Nanobody mutations against a Rhodococcus cold-shock protein

The target is a cold-shock protein from Rhodococcus, possibly a single domain of it, and the binder is a nanobody (VHH). The structures and binding effects below are a prediction model's estimates, and none has been measured.

Target sequence: MRIADRRNFLHHREMTSRGVVRFWKREDGWGAIDCVQTPGGCWVHFSEVEIDGFRALDPGQEVDFEWQKPTGAVEGFAFVATQVRPVQAD

Starting nanobody: QVQLQESGGGLVQPGGSLRLSCAASGSTSRISHTGWYRQDPGKGRELVALILRRGHTGYAGSVKGRFTISRDNAKNTVYLEMSSLKPEDTAVYYCNANVVIDSSSSEQFWGQGTQVTVSS

Co-folded model of the target and the binder:
């Protein structure tokens, strides 16, 4: 039984990307992630950060995340992060 | 204050190989990640490869399988080994390091760039 050709899919295959936090504006609650799949950087709002308690990131912190490419830029970034999860640090 | 010095660029035929080096000096202990970017005339810089503090690496789709980023911590040097070079890889290659300042901020440092030309 064939399901639709991958070239004709109506839905995307979800992909988790690995990136690293460039900076985090604690007063404003947003920052940017560097990742090869989001060239130029990926904007992240604290509401997408999946941490119990105060939702913030730190520069240099490694994260797993998904992203979208909206039609307009957000703070000069062409990509917007979703479901941002800290990678366990040692 | 971090200073970056690229080297290893040059002219090579299609299918050839080059190894770029990015030597870092200064306050290098707070570098969170280092990347190689490339730039065509009149265009923005494109991230090509990234290496994180813990050694995780990432590559742009156009170079995956052909380029390898690596790091020698003893020499404070990051390398980009390029193989199976194509004319579209022609660009100025820049090294970039992100240096953590405090819990909120960082500063990016760039090298001067090294020209890679792939031509018959």
């Amino acid at each position: 039984m064939r399901i639709a050709d991958r070239r004709n899919f109506l839905h995307h295959r979800e992909m988790t990307s690995r990136g690293v936090v460039r900076f985090w504006k604690r007063e404003d609650g947003w920052g940017a992630i560097d990742c090869v799949q989001t060239p130029g950087g990926c904007w992240v709002h604290f509401s997408e950060v999946e941490i119990d308690g105060f939702r913030a990131l730190d520069p240099g912190q490694e994260v797993d995340f998904e992203w979208q490419k909206p039609t307009g830029a957000v703070e000069g970034f062409a990509f917007v992060a979703t479901q941002v999860r800290p990678v366990q640090a040692d | 204050q971090v200073q970056l010095q690229e080297s290893g660029g040059g002219l090579v035929q299609p299918g050839g190989s080059l190894r770029l080096s990015c030597a870092a000096s200064g306050s290098t202990s707070r570098i969170s990640h280092t990347g190689w970017y490339r730039q065509d005339p009149g265009k923005g810089r494109e991230l090509v490869a990234l290496i994180l503090r813990r050694g995780h690496t990432g590559y742009a789709g156009s170079v995956k399988g052909r380029f390898t980023i690596s790091r020698d911590n003893a020499k404070n040097t990051v390398y980009l080994e390029m193989s199976s070079l194509k004319p579209e890889d022609t660009a100025v290659y820049y090294c970039n390091a992100n240096v953590v300042i405090d819990s909120s901020s960082s500063e990016q440092f760039w090298g001067q760039g090294t020209q890679v030309t792939v031509s018959s």

The site spans the target's strand from Arg18 to Trp24, strand residues Asp34 and Glu62, and loops bearing Val36 and Pro59. Numbering runs sequentially along each chain, without an antibody scheme. At the start, the binder's CDR1 places His33 against Val20 and Asp34, and framework Leu47 rests on Val36. CDR2 covers Arg18, Val20 and Glu62, while CDR3 reaches Arg22, Trp24 and Pro59. Each mutant is compared with the parent sequence, meaning the best design so far.

1. On this prediction, H56Q + S104P would leave binding about the same. In CDR2, His56 lies against target Arg18, whereas Gln56 only grazes Glu62. In CDR3, Pro104 keeps the main-chain hydrogen bond to target Trp24 and trades the serine's side-chain bond for packing on Trp24, Arg26 and Pro59. Binder Ser103 also gains a hydrogen bond to Asp58, and Ser106 settles against Pro59. Gains and losses may cancel, and the parent sequence stays.

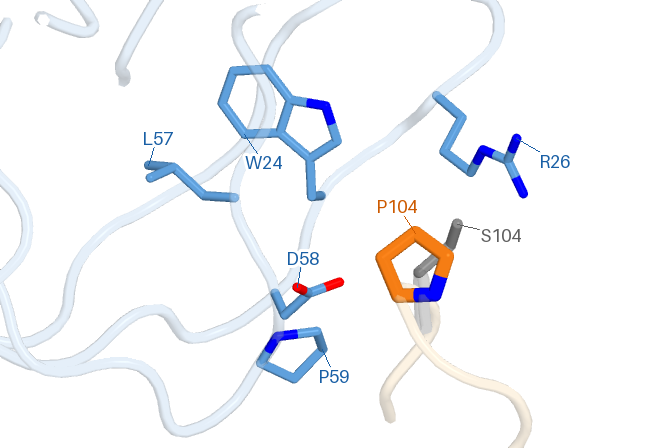
S104P near target Trp24, Arg26 and Pro59, with the old side chain gray, the new one orange and target residues blue. The close-ups each come from a single predicted structure, whose polar contacts are dashed; the text follows the consensus of the predictions, so the two can differ.

2. With Y59Q + S104Y, predicted binding suffers. Tyr59 in CDR2 only brushes target Val36, while Ser104 is hydrogen-bonded to the Trp24 backbone. The mutant cannot be placed reliably, so its contacts are unknown. A tyrosine may be too bulky so close to the target's main chain, but the loss of Tyr59 could also matter. Neither mutation is kept.

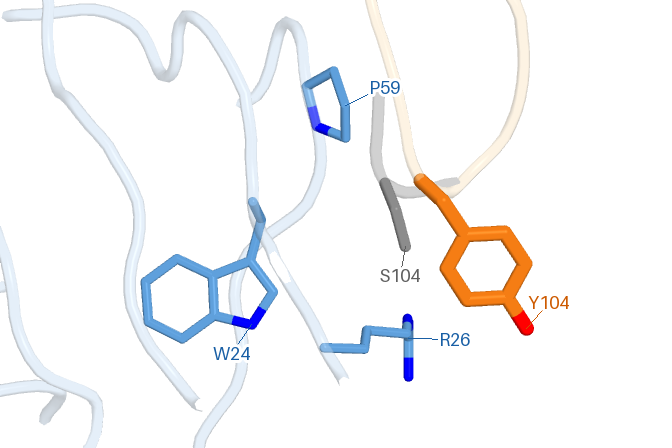
S104Y with target Trp24, Arg26 and Pro59.

3. D102F + S106Y, both in the binder's CDR3, is predicted to weaken binding to the target. Asp102 makes only glancing contact with target Pro59, and Ser106 hydrogen-bonds to the Arg22 backbone. No dependable complex emerges with the aromatic replacements. Large rings could disturb a loop built from small polar residues, although the mutations cannot be judged separately. Both are dropped.

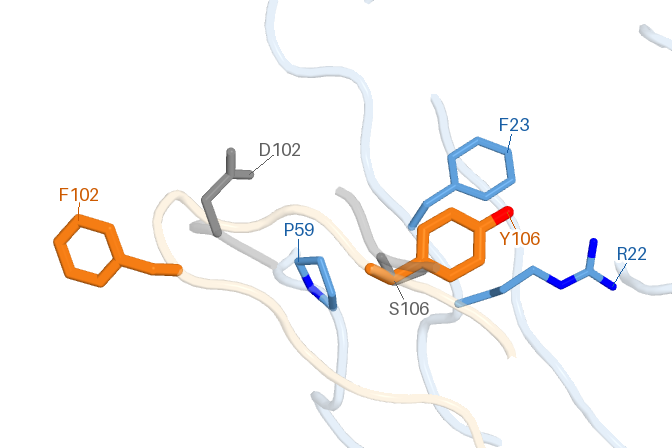
S106Y and D102F with target Arg22, Phe23 and Pro59.

4. Our model suggests that L52F + V100L has little effect on recognition of the target. Phe52 in CDR2 keeps the leucine's contacts with target Val20 and Glu62 and extends to Arg18 and Gly19. Leu100 in CDR3 sits on Pro59, as the valine does. Binder Leu50 gains contact with Asp34, but Ser104 loses its side-chain bond to Trp24. The extra hydrophobic bulk brings no evident net gain, and the parent sequence stands.

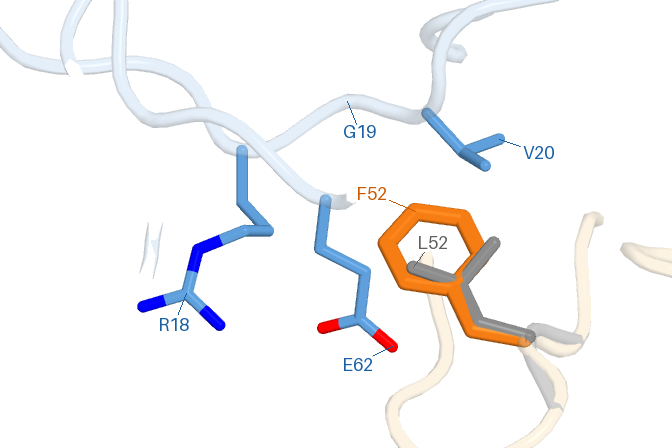
L52F with target Arg18, Gly19, Val20 and Glu62.

5. On this prediction, H56F + S104D would make binding stronger. Phe56 takes over the histidine's place on target Arg18, where a flat nonpolar ring suits the arginine's long side chain. Asp104 keeps the main-chain bond to Trp24 and gives up the serine's side-chain bond. It now packs on Trp24 and Arg26, forming a salt bridge with Arg26 and a hydrogen bond to its backbone. Either mutation could account for the gain, and both enter the parent sequence.

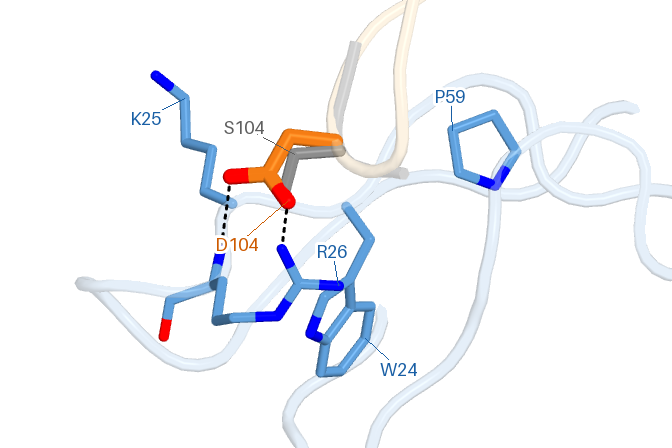
S104D with target Trp24, Lys25, Arg26 and Pro59.

6. With F56L, predicted binding suffers badly. The phenylalanine's packing on target Arg18 gives way to a complex too uncertain to interpret. Leucine is also hydrophobic, so that property alone seems insufficient. A flat ring, which histidine also offers, probably fits the arginine better than a branched aliphatic chain does. Phe56 stays.

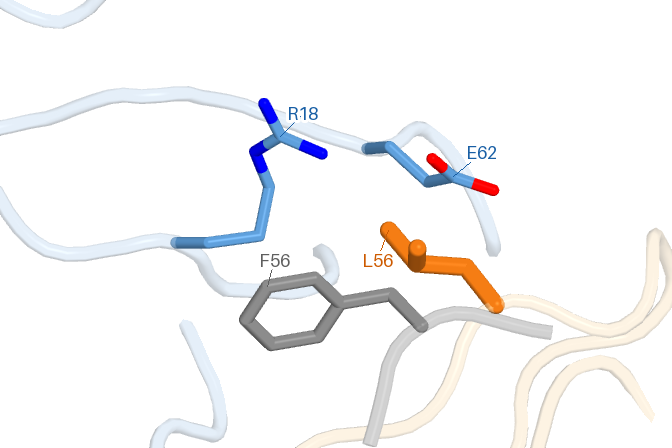
F56L with target Arg18 and Glu62.

7. S106P, in the binder's CDR3, is expected to weaken binding to the target. Proline packs on target Arg22 and Phe23 but cannot make the serine's hydrogen bond to the Arg22 backbone. Binder Asp104 also loses its main-chain bond to Trp24, suggesting that the rigid ring shifts the loop. A new salt bridge from binder Arg54 to Glu62 apparently does not compensate, and Ser106 is retained.

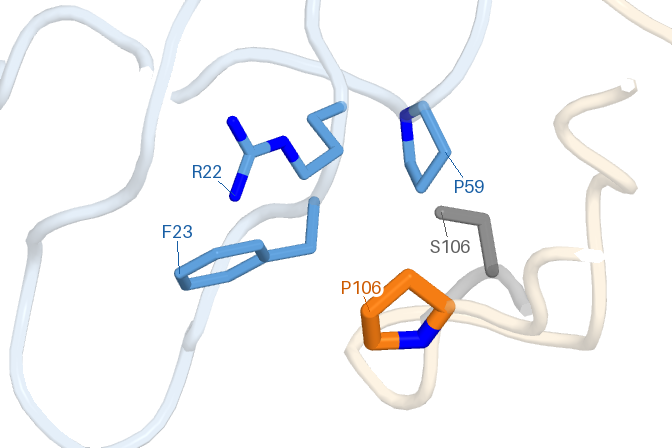
S106P with target Arg22, Phe23 and Pro59.

8. Our model suggests that N98R enhances recognition of the target. Asn98 in CDR3 scarcely reaches target Val21 and Arg22. The longer arginine packs against Arg22 and forms a salt bridge with Asp34, while binder Leu52 picks up contact with Arg18. This brings like charges together at Arg22, but the nearby carboxylate plausibly offsets the repulsion. Arg98 joins the parent sequence.

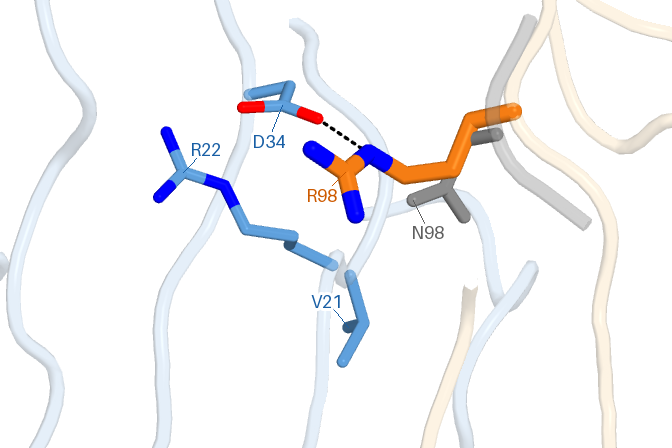
N98R with target Val21, Arg22 and Asp34.

9. On this prediction, V100A + D104S would make binding much weaker. Ala100 still touches target Pro59, though with less nonpolar surface to offer. Ser104 recovers its side-chain bond to the Trp24 backbone but gives up the aspartate's packing on Trp24 and salt bridge with Arg26. Binder His33 also stops packing on Asp34. This mutant alone cannot show which loss matters most, and the parent sequence is unchanged.

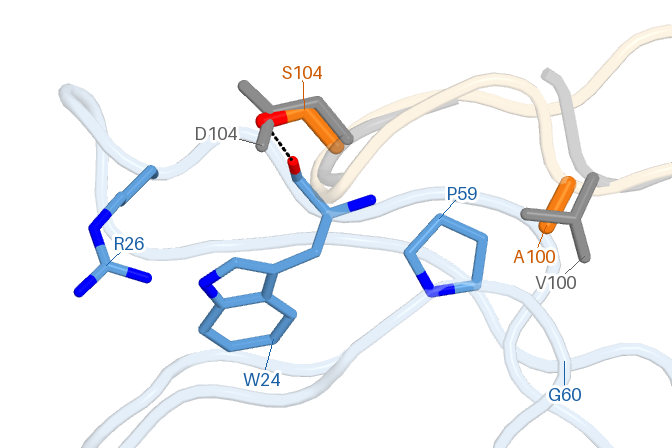
D104S and V100A with target Trp24, Arg26, Pro59 and Gly60.

10. With S106A, predicted binding suffers severely. The mutation removes only the hydroxyl that bonds to the backbone of target Arg22, yet the nanobody no longer has a reliable placement. Since alanine adds no bulk, the missing hydrogen bond is the likeliest cause, which also fits the setbacks with proline and tyrosine here. Ser106 stays.

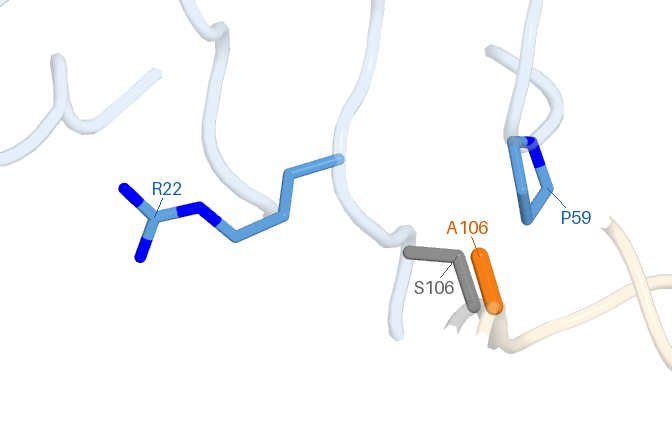
S106A with target Arg22 and Pro59.

11. V100N + S105W, both in the binder's CDR3, is predicted to weaken binding to the target greatly. Val100 rests on target Pro59, and Ser105 lightly touches Arg22, Phe23 and Pro59. The mutant's arrangement is too uncertain to read. A polar amide may be a poor partner for the proline ring, or tryptophan may crowd the loop. Neither is carried forward.

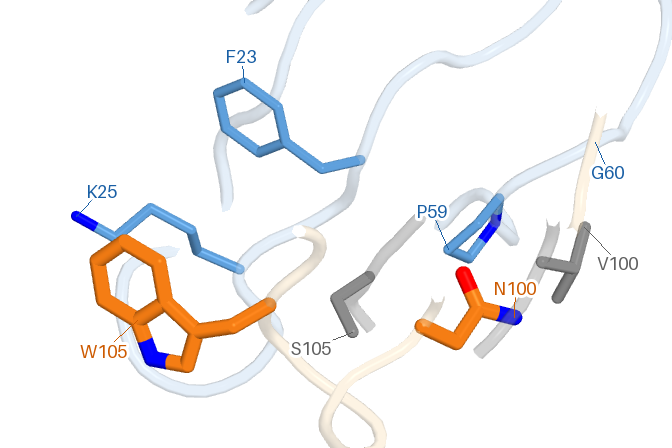
S105W and V100N with target Phe23, Lys25, Pro59 and Gly60.

12. Our model suggests that F56L + S103D strongly hinders recognition of the target. In the parent sequence, Phe56 lies on target Arg18 and CDR3 Ser103 hydrogen-bonds to Arg26. An aspartate could in principle pair with that arginine, but there is no trustworthy complex to inspect. F56L is already very costly alone, so this says little about Asp103 except that it offers no rescue. Both are discarded.

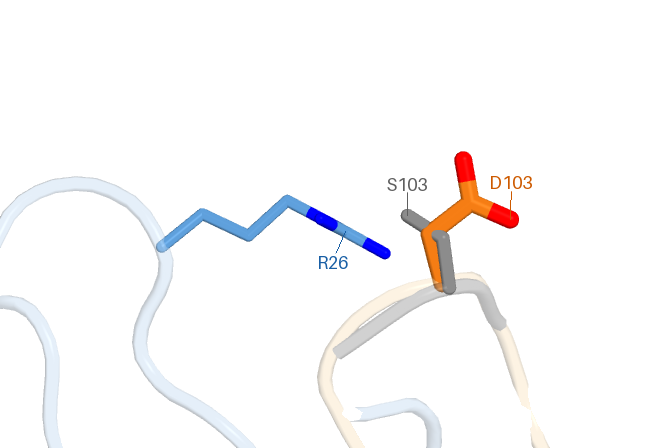
S103D with target Arg26.

13. On this prediction, S105D would make essentially no difference to binding. Like the serine, Asp105 only skims target Arg22, Phe23 and Pro59, and it forms no salt bridge with the arginine. The position seems to accept a small charged residue without making use of it. The parent sequence keeps Ser105.

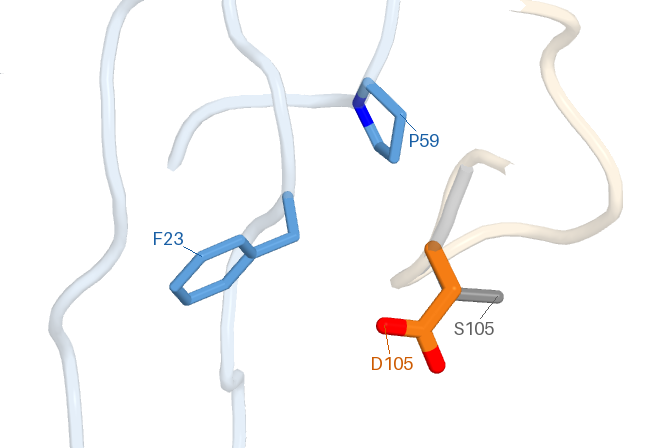
S105D with target Phe23 and Pro59.

14. With D102M, predicted binding suffers heavily. Both side chains barely reach target Pro59, so direct contacts do not explain the result. Binder Asp104 does lose its salt bridge with Arg26, hinting at an indirect effect. Asp102 may help set the shape of CDR3, which would also fit the poorer mutant containing D102F. The aspartate is retained.

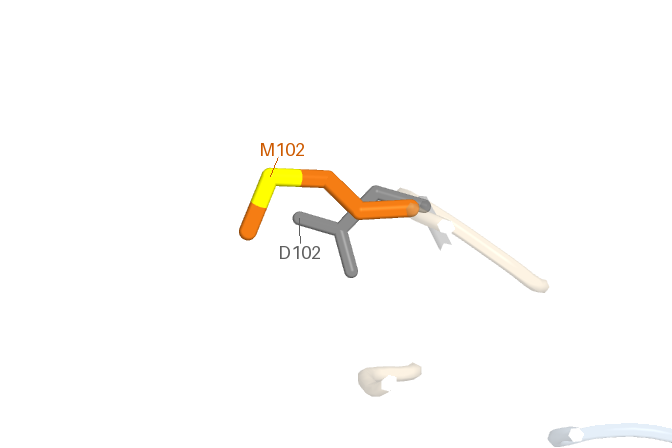
D102M, with no target residue close enough to be drawn.

15. L52S + D104S, in the binder's CDR2 and CDR3, is predicted to strengthen binding to the target greatly. Ser52 gives up the leucine's packing on target Arg18 and Val20 but stays against Glu62 and now hydrogen-bonds to it. Binder Leu50 gains contact with Asp34, while Arg54 loses a backbone bond to Glu62. Ser104 again exchanges the Arg26 salt bridge for a side-chain bond to the Trp24 backbone, so that bridge appears dispensable. Mutant 9 shares both this parent and D104S, so the contrast points to Ser52 helping, Ala100 hurting, or both. Both of the present mutations enter the parent sequence.

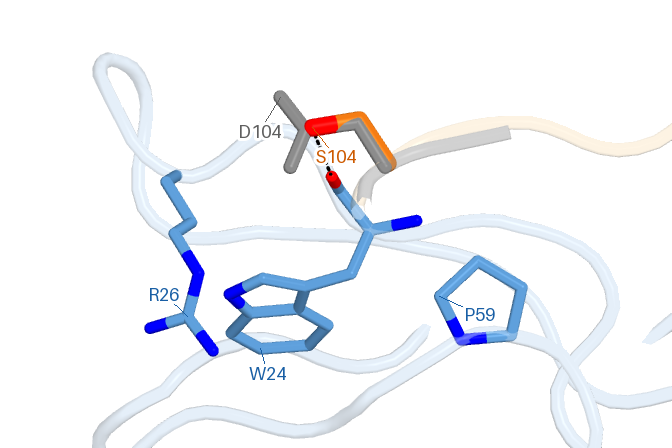
D104S with target Trp24, Arg26 and Pro59.

16. Our model suggests that S52T + D102Q sharply hinders recognition of the target. Thr52 keeps the hydrogen bond to target Glu62 and adds packing on Val20, while Gln102 loses even the aspartate's faint contact with Pro59. Binder Arg54 gains hydrogen bonds to Glu62 and the Gln88 backbone, and Leu50 leaves Asp34. These changes do not readily explain so large a drop. D102M makes the loss of Asp102 a suspect, though threonine is not cleared. Neither is kept.

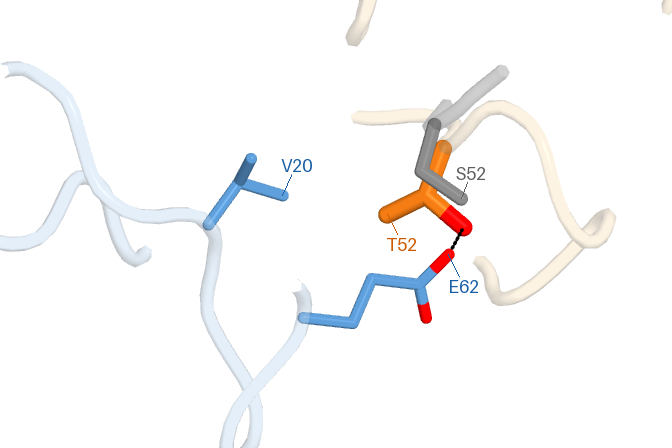
S52T with target Val20 and Glu62.

17. On this prediction, S32V + S105N would make binding weaker. In CDR1, Ser32 just brushes target Gly60, whereas Val32 packs on Gly60 and Val20. Asn105 makes the same slight contacts as the serine. Binder Arg54 regains its backbone bond to Glu62 and Leu50 again leaves Asp34, perhaps reflecting a small shift of CDR2. The contacts give no clear cause, and the parent sequence stays.

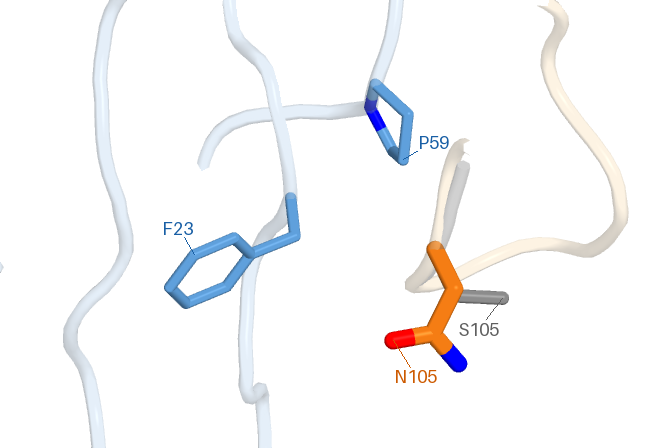
S105N with target Phe23 and Pro59.

The best design overall is mutant 15, which carries L52S + H56F + N98R relative to the start, with position 104 back at serine. Its interface is modelled with confidence, and it is predicted to bind far better than the starting nanobody.

Final nanobody: QVQLQESGGGLVQPGGSLRLSCAASGSTSRISHTGWYRQDPGKGRELVALISRRGFTGYAGSVKGRFTISRDNAKNTVYLEMSSLKPEDTAVYYCNARVVIDSSSSEQFWGQGTQVTVSS

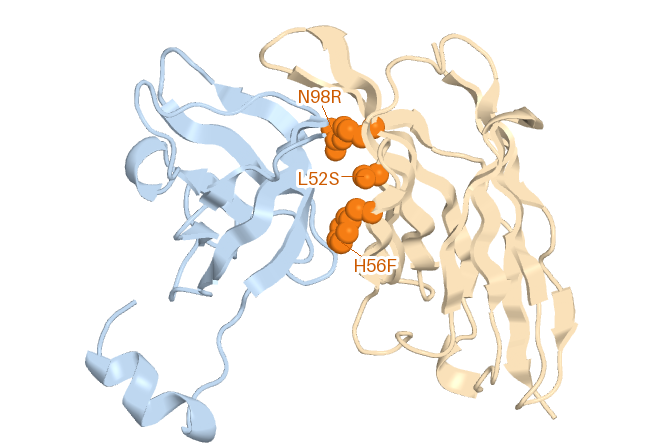
The whole final complex, with the target pale blue, the binder pale orange and the side chains that differ from the start as orange spheres.

The predictions favor a binder that gives the target's charged residues well-matched partners. Target Asp34 is best served by a long, positive arginine at binder position 98, alongside His33 and Leu50. Target Arg18 favors an aromatic ring at 56. Target Glu62 pairs with a small hydroxyl at 52 in the best design, although that mutation is never tested alone, and Arg54 packs beside it. Nonpolar contacts complete the interface, with Leu47 on target Val36 and Val100 on Pro59, where leucine also seems tolerated.

Along the target's backbone at Arg22 and Trp24, the predictions favor small hydrogen-bonding residues in CDR3, above all Ser106. Position 104 is more permissive, appearing as serine, aspartate or proline in mutants that hold their ground. Asp102 is worth keeping despite its minimal contact. The changes to avoid are leucine at 56 and any tested replacement of Ser106 or Asp102. Large aromatics in this stretch of CDR3 and alanine or asparagine at 100 also fare poorly, though they are seen only in combination with other mutations.